Nanobody variants against Clostridium UPF0102 protein BD821_101373

The target is UPF0102 protein BD821_101373 from Clostridium.

Target sequence: MRSQKKALGYHGESLALNHLLLQGYDIIETNFLCKLGEIDIIARDDKYICFIEVKTRYGSHVCTALESITYSKTQKIKRVAKFYIQQNNLHKNFFRFDAIEILLNQYSTPKINLIKDAFRL

Starting nanobody, numbered sequentially along the chain: EVQLVESGGGVVQPGGSLRLSCAASGFTISDYMLYWYRQAAGIERELIAAISRSGRIAYVDSVKGRFTISRDNSENTMYLQMNSLRAEDTGLYYCATKRYGFREPALEYWGQGTLVTVSS

Here is the predicted structure of the unmutated complex.
Amino acid sequence: MRSQKKALGYHGESLALNHLLLQGYDIIETNFLCKLGEIDIIARDDKYICFIEVKTRYGSHVCTALESITYSKTQKIKRVAKFYIQQNNLHKNFFRFDAIEILLNQYSTPKINLIKDAFRL
Amino acid sequence: EVQLVESGGGVVQPGGSLRLSCAASGFTISDYMLYWYRQAAGIERELIAAISRSGRIAYVDSVKGRFTISRDNSENTMYLQMNSLRAEDTGLYYCATKRYGFREPALEYWGQGTLVTVSS
């Protein structure tokens, strides 16, 4: 049970990374962790440094990735992003927050929904 | 001078194999994302394979399982091994390199293309 959920999470993250590569993103870091929290993927899309939240879901749910990202979660992601920007002296860059929803299904190919600019700083 | 030069294209029968090379000069590929694109006649150029600086690989569905992208940083070259070729794989194959770094401007270099023809 626990190992199956962890394996599904790894599968979802792997699918997200492959999708981002094919969309022309340059993957900078995965699973950035600090005392303030974590960011799933940090990548560059053209002029933007993107902080990307990955949501992996199983089955035919009606809610979207945006509906599953709470205000509290967005505030935590923003705090971690600001720390990352300062730690790496990135203040002269453009930033964006993206979300990617991975919908896994037992009998069909995964559905991947990339949402650029999913929430604002 | 910066150059990307593709080679290894040619005429092959369906089911055959070709190995494309993309040799870089004037820069080192180790800091770059590496890509293969193809363009069939009358169609927009499409990305078919990518390999990141850390070696993460992605393919479009139409080539997955048949094509293998690789990089050799010591030879400053990337490769595309193409197996089980089909008529729809016919086209010009381009290599491209892209770098999006923190401390350097975004850089993008393209090759001139090598022709692959799959005909019975």
């Amino acid at each position: 049970m626990r190992s199956q959920k962890k394996a599904l999470g790894y599968h979802g993250e792997s699918l997200a990374l492959n999708h981002l590569l094919l969309q022309g993103y340059d993957i900078i870091e995965t699973n950035f962790l600090c005392k303030l929290g974590e960011i799933d993927i940090i990548a560059r899309d053209d002029k933007y440094i993107c902080f990307i939240e990955v949501k992996t879901r199983y089955g035919s749910h009606v809610c979207t990735a945006l509906e599953s990202i709470t205000y509290s979660k967005t505030q935590k992601i923003k705090r971690v992003a600001k720390f990352y920007i300062q730690q790496n002296n990135l203040h002269k860059n453009f930033f964006r927050f993206d979300a990617i929803e991975i919908l896994l299904n037992q009998y069909s190919t995964p559905k991947i929904n990339l949402i650029k600019d999913a929430f604002r700083l | 001078e910066v150059q990307l030069v593709e080679s290894g294209g040619g005429v092959v029968q369906p089911g055959g194999s070709l190995r494309l090379s993309c040799a870089a000069s004037g820069f080192t590929i180790s800091d770059y994302m590496l890509y293969w694109y193809r363009q069939a006649a009358g169609i927009e150029r499409e990305l078919i394979a990518a390999i990141s600086r850390s070696g993460r690989i992605a393919y479009v569905d139409s080539v997955k399982g048949r094509f293998t992208i690789s990089r050799d940083n010591s030879e400053n070259t990337m490769y595309l091994q193409m197996n089980s070729l089909r008529a729809e794989d016919t086209g010009l194959y381009y290599c491209a390199t892209k770098r999006y770094g923190f401390r350097e401007p975004a850089l993008e270099y393209w090759g001139q293309g090598t022709l692959v023809t799959v005909s019975s």

All structures here are computed rather than measured, so every effect on binding is a prediction.

Round 1 makes the replacement F102S in the binder's CDR3. The starting design has no reliable placement on the target, so no contacts can be assigned to F102. Predicted binding is much stronger with serine, and this variant becomes the working design. It adopts a defined pose in which S102 grazes target R44, K47 and N93. Since serine contributes so little contact, the benefit probably comes from removing a bulky aromatic ring from a polar edge.

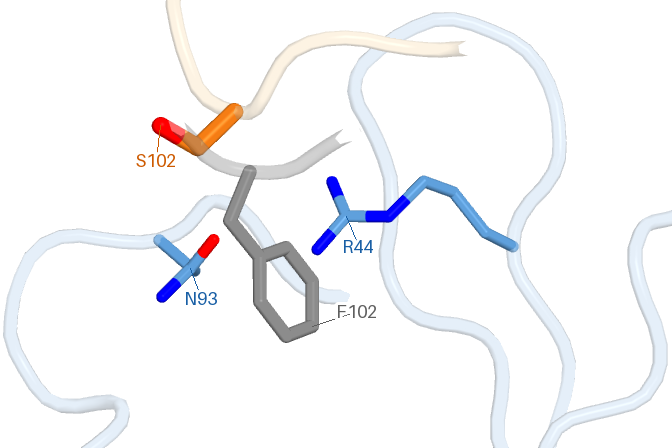
F102S near target R44 and N93, with the old binder overlaid on the new pose, the old side chain gray, the new one orange and target residues blue. These views use one predicted model apiece and draw its polar contacts as dashes; the discussion ignores those that don't recur across predictions.

Round 2 tries I57V/A58L in CDR2, where I57 brushes target N18 and L21 and A58 rests against the target's helical residues N18, L21 and L22. The calculation strongly disfavors the pair, and no dependable pose remains. Leucine may be too large for the space alanine fills against the helix, although the two replacements are not separated here.

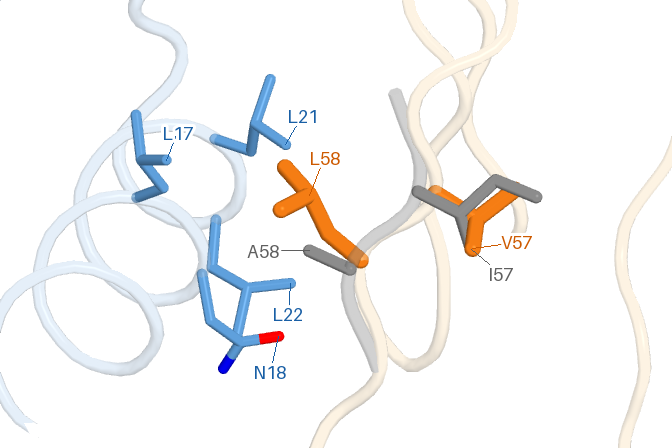
I57V/A58L overlaid on the earlier pose, with target L17, N18, L21 and L22.

Round 3 tests R56G, at a CDR2 arginine that lies against target I27. The result is a large predicted loss, and the model cannot settle on a placement. Glycine removes the side chain that covers I27 and makes the loop more flexible, either of which could account for it.

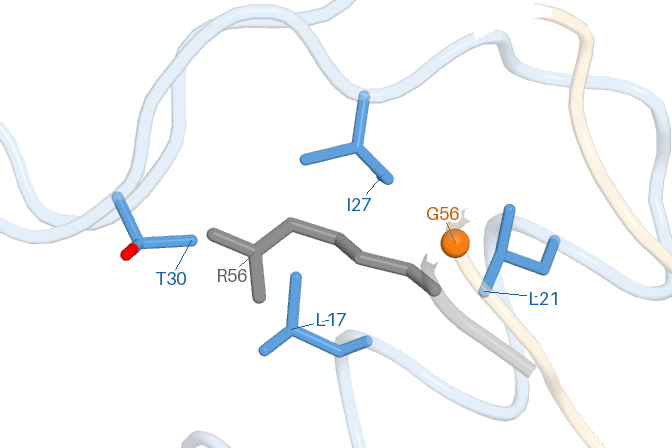
R56G with target L17, L21, I27 and T30.

Round 4 introduces S102R, where the serine lightly contacts target R44, K47 and N93. Predicted binding is essentially unchanged, and the working design keeps serine. R102 only skims target R44, K92 and N93. A long, flexible polar residue fits as well as a short one, which suggests that the trouble with phenylalanine is its rigid, hydrophobic ring more than size alone.

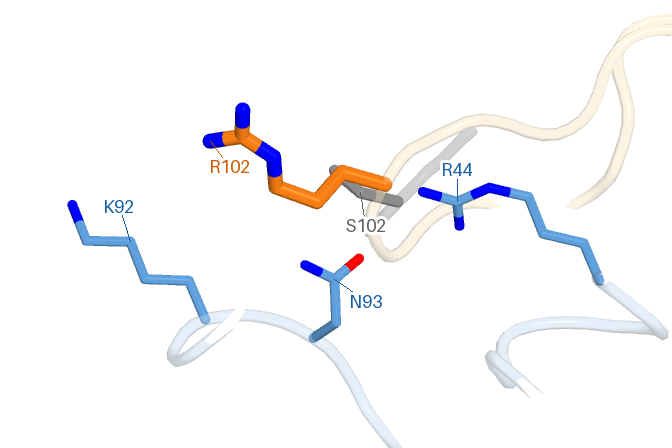
S102R beside target R44, K92 and N93.

Round 5 makes R103L in CDR3. The arginine hydrogen-bonds to the backbone of target K92 and leans on K92 and F94. By the model, the variant is far less likely to bind. It takes a different pose, with L103 against target I28 and L90 and a backbone hydrogen bond to target R44. Leucine may draw the loop toward another hydrophobic patch at the expense of the original arrangement.

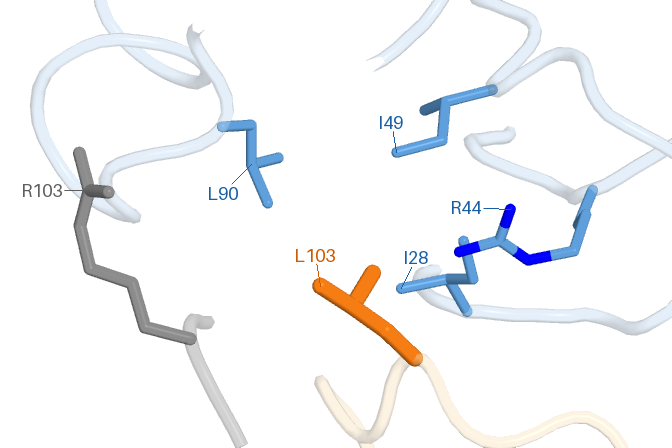
R103L with target I28, R44, I49 and L90, the old binder overlaid on the new pose.

Round 6 combines M33Y/A106P. In CDR1, M33 sits against target Y25 and D26, while A106 in CDR3 has no lasting target contact. This variant is expected to be a weaker binder. Y33 meets target L21 instead, and P106 still has no steady partner. Binder Y100 also loses its packing with target D45 and D46, as does binder R103 with target K92. Either the larger ring or a proline-constrained CDR3 could be disturbing the fit.

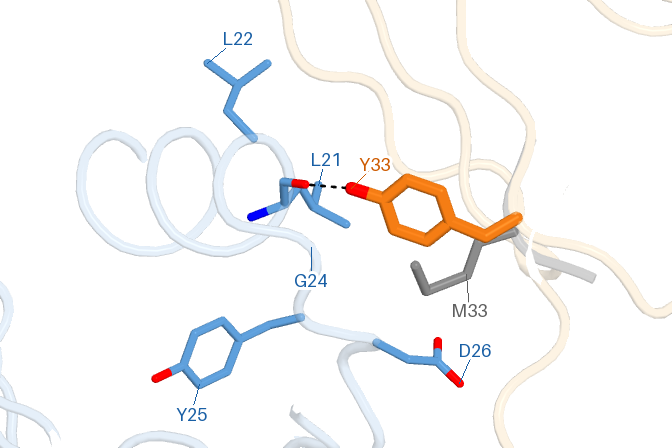
M33Y with target L21, L22, G24, Y25 and D26.

Round 7 pairs R56K/Y100F. Binder R56 rests on target I27, and Y100 in CDR3 hydrogen-bonds to the backbone of target G24 while nestling among target D26, R44, D45 and D46. Predicted binding is weaker. Both new residues keep the packing, but F100 lacks the hydrogen bond. Elsewhere, binder R53 gains a backbone hydrogen bond to target D26 and approaches the like-charged target R44, and binder S54 bonds to the backbone of target I27. The missing hydroxyl is a plausible cause, though the lysine or the charge repulsion may contribute.

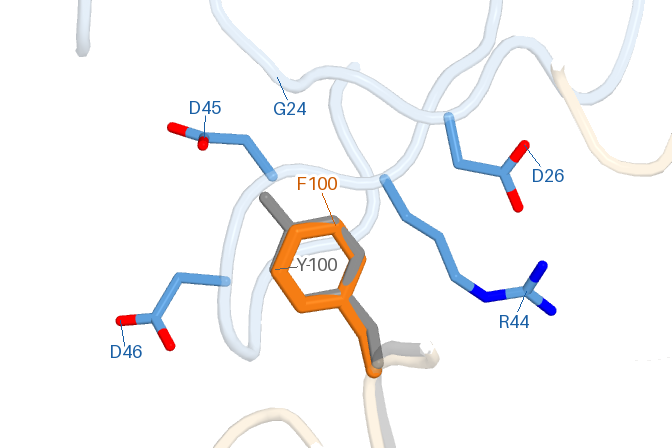
Y100F among target G24, D26, R44, D45 and D46.

Round 8 tests R53W, at a CDR2 arginine that forms a salt bridge with target D26. The calculation disfavors it. W53 still hydrogen-bonds to D26, but a neutral indole is probably a poorer partner for the carboxylate than a positive side chain.

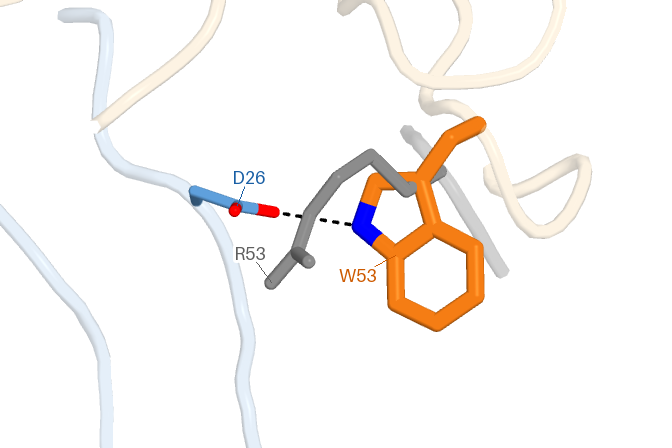
R53W next to target D26.

Round 9 makes Y59Q in CDR2, where the tyrosine has only glancing contact with target N18 and L22. The model rates the two designs about equally, and tyrosine stays. Q59 makes a backbone hydrogen bond to target N18, while packing is lost between binder Y100 and target D45 and between binder R103 and target K92. These shifts may offset each other, and the ring at this position appears dispensable.

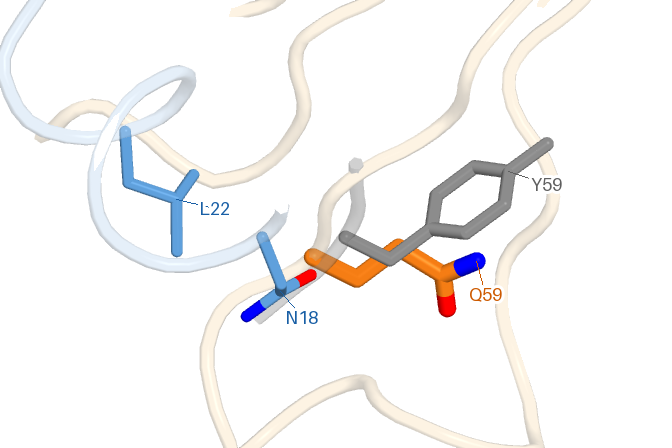
Y59Q with target N18 and L22.

Round 10 tries Y35F, at a CDR1 tyrosine that just reaches target L21 and G24. The variant is expected to be a much weaker binder and has no reliable pose. Such faint contacts do not explain so large an effect. The hydroxyl may instead help organize the nanobody's own binding surface.

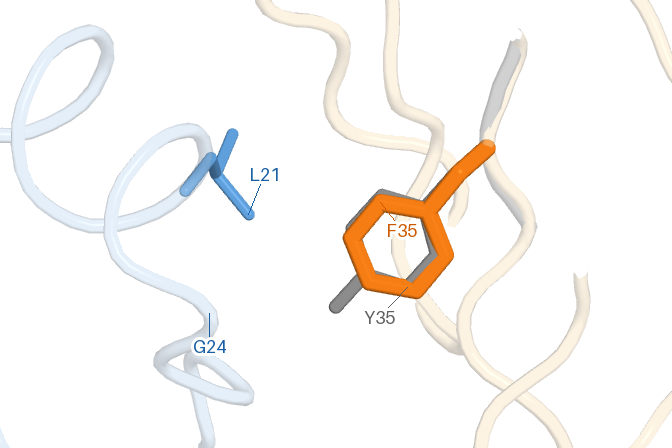
Y35F overlaid on the earlier pose, near target L21 and G24.

Round 11 introduces K98T near the base of CDR3, where the lysine grazes target G24. A large predicted loss follows, and the binder's placement becomes uncertain. Again the direct contact is too slight to account for it. A short, branched threonine might change how the loop is presented.

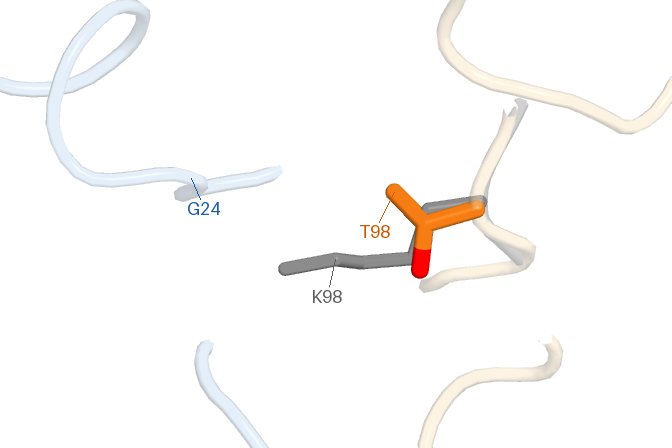
K98T overlaid on the earlier pose, beside target G24.

Round 12 makes M33R, at the methionine lying against target Y25 and D26. The model finds this variant far less likely to bind and gives it no convincing pose. A nearby aspartate does not guarantee a useful salt bridge. Binder R53 already pairs with target D26, and another arginine may crowd or repel it while giving up methionine's nonpolar packing.

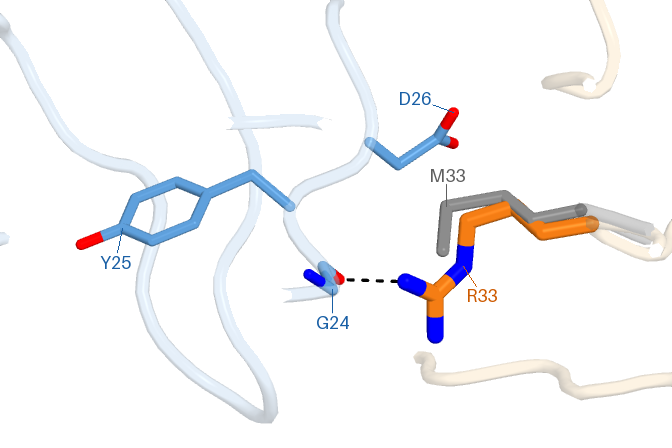
M33R with target G24, Y25 and D26.

Round 13 tests I57K, at the isoleucine that brushes target N18 and L21. This is a predicted gain, and I57K joins F102S in the working design. K57 touches the same residues just as lightly, so the contacts offer no explanation. A position on the rim of the interface may simply suit a polar side chain better than a hydrophobic one.

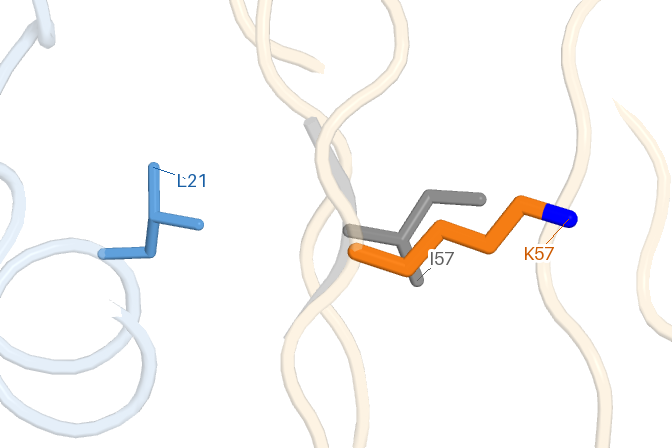
I57K near target L21.

Round 14 tries Y100G, at the tyrosine that bonds to the backbone of target G24 and lies among target D26, R44, D45 and D46. Predicted binding is weaker than for the working design. G100 retains only a faint contact with D26. The likely cost is the loss of both the ring's broad packing surface and the hydroxyl's hydrogen bond.

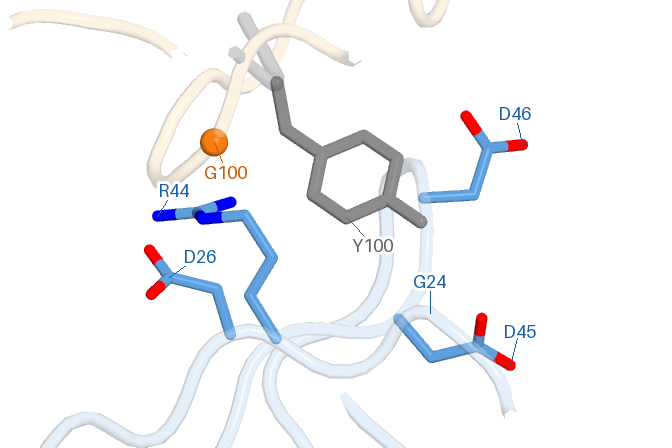
Y100G with target G24, D26, R44, D45 and D46.

Round 15 combines R56L/R103E. In the current working design, R56 lies against target L17 and L21, and R103 only skims target K92. The calculation favors the pair, and both replacements are carried forward. L56 settles on target I27, E103 has no persistent target contact, and binder A50 now packs against target L21. Leucine is a natural match for the nonpolar I27, and glutamate may ease repulsion near the target's lysines, but the gain cannot be assigned to either alone.

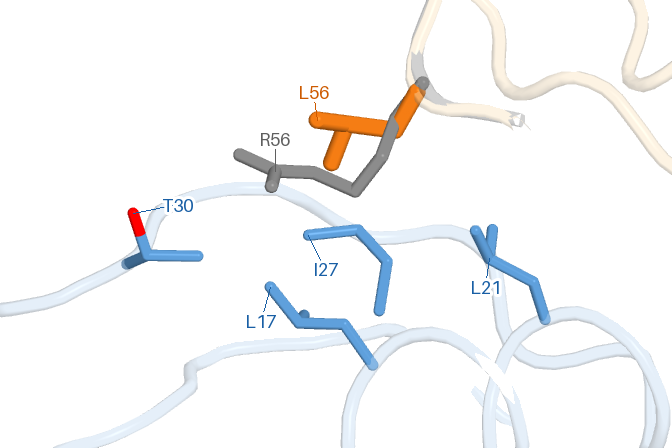
R56L with target L17, L21, I27 and T30.

Round 16 makes M33S/S102Q. At this stage M33 rests on target D26, and S102 lightly touches target R44. The predicted loss is large. S33 keeps contact with D26 and adds a hydrogen bond to it, Q102 grazes target K92 and N93, and binder Y100 loses its packing with target D45. The earlier tolerance of S102R casts more suspicion on M33S, though neither replacement is isolated. An added hydrogen bond does not by itself make a better design.

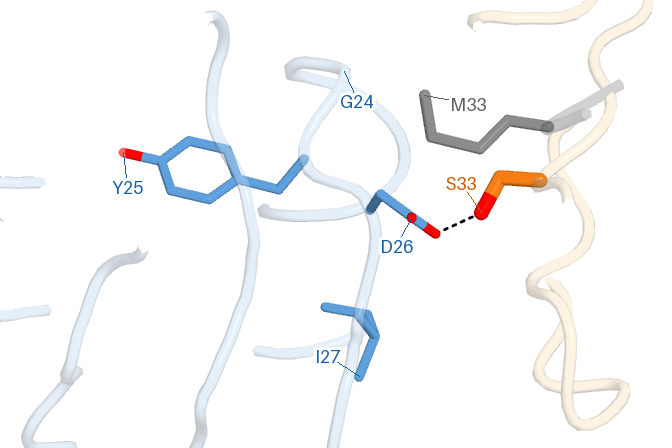
M33S with target G24, Y25, D26 and I27.

Round 17 introduces K57T, where the lysine has marginal contact with target N18 and L21. Predicted binding stays about level, so the working design retains lysine. T57 makes the same light contacts. This suggests that polarity matters more here than positive charge.

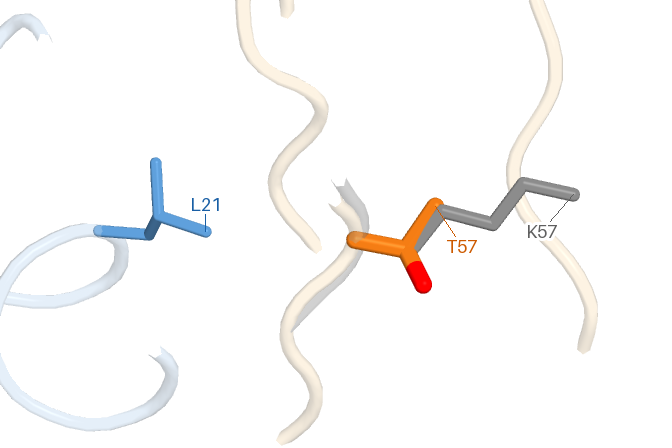
K57T beside target L21.

Round 18 tests A58V, at the alanine tucked against target N18, L21 and L22. The calculation strongly disfavors it, and no trustworthy pose emerges. Even a modest increase in bulk seems to keep CDR2 from seating on the helix, which also fits the outcome of I57V/A58L.

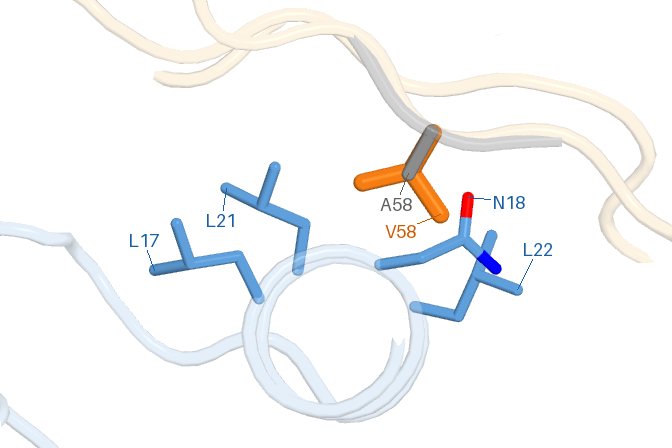
A58V overlaid on the earlier pose, with target L17, N18, L21 and L22.

The best design overall is the working design from round 15, carrying R56L/I57K/F102S/R103E. By the model, it is far more likely to bind than the starting nanobody, and its interface is predicted with confidence.

Final sequence: EVQLVESGGGVVQPGGSLRLSCAASGFTISDYMLYWYRQAAGIERELIAAISRSGLKAYVDSVKGRFTISRDNSENTMYLQMNSLRAEDTGLYYCATKRYGSEEPALEYWGQGTLVTVSS

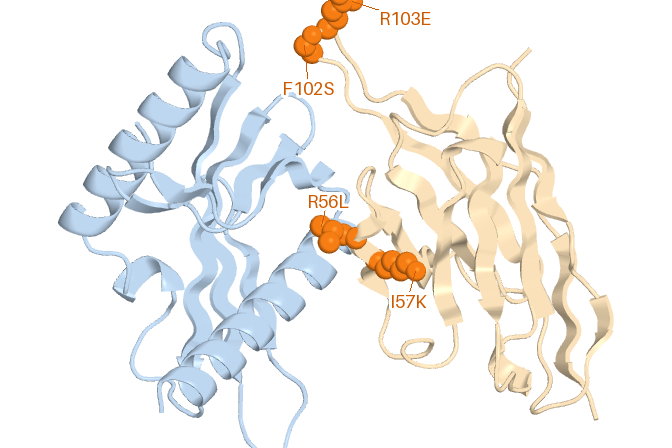
The whole final complex, with the target pale blue, the binder pale orange and the side chains that differ from the start as orange spheres.

The predictions favor a binder that covers the target's helix at N18, L21 and L22, the stretch from G24 to I27, and the neighboring R44 to D46. Against the helix they favor close nonpolar packing: binder A58 is small enough to fit, binder A50 meets target L21, and framework L47 meets target L22. Binder Y59 adds a backbone hydrogen bond to target N18, which glutamine can also supply. Binder position 56 appears to need a side chain able to cover target I27, with leucine in the best design.

Around target D26, the calculation prefers arginine at binder position 53 for the salt bridge and methionine at binder position 33 for packing. It also favors tyrosine at binder position 100, whose ring lies against target D26 and R44 to D46 while it hydrogen-bonds to the backbone of target G24. At the binder's rim, polar residues fare best: lysine or threonine at 57, and serine or arginine at 102. Glutamate at 103 is favored in combination with L56.

On the binder, the predictions argue against anything larger than alanine at 58, glycine at 56 or 100, tryptophan at 53, arginine at 33, phenylalanine at 102 and leucine at 103. They also favor keeping binder Y35 and K98, which hardly touch the target yet show large predicted losses with the replacements tried.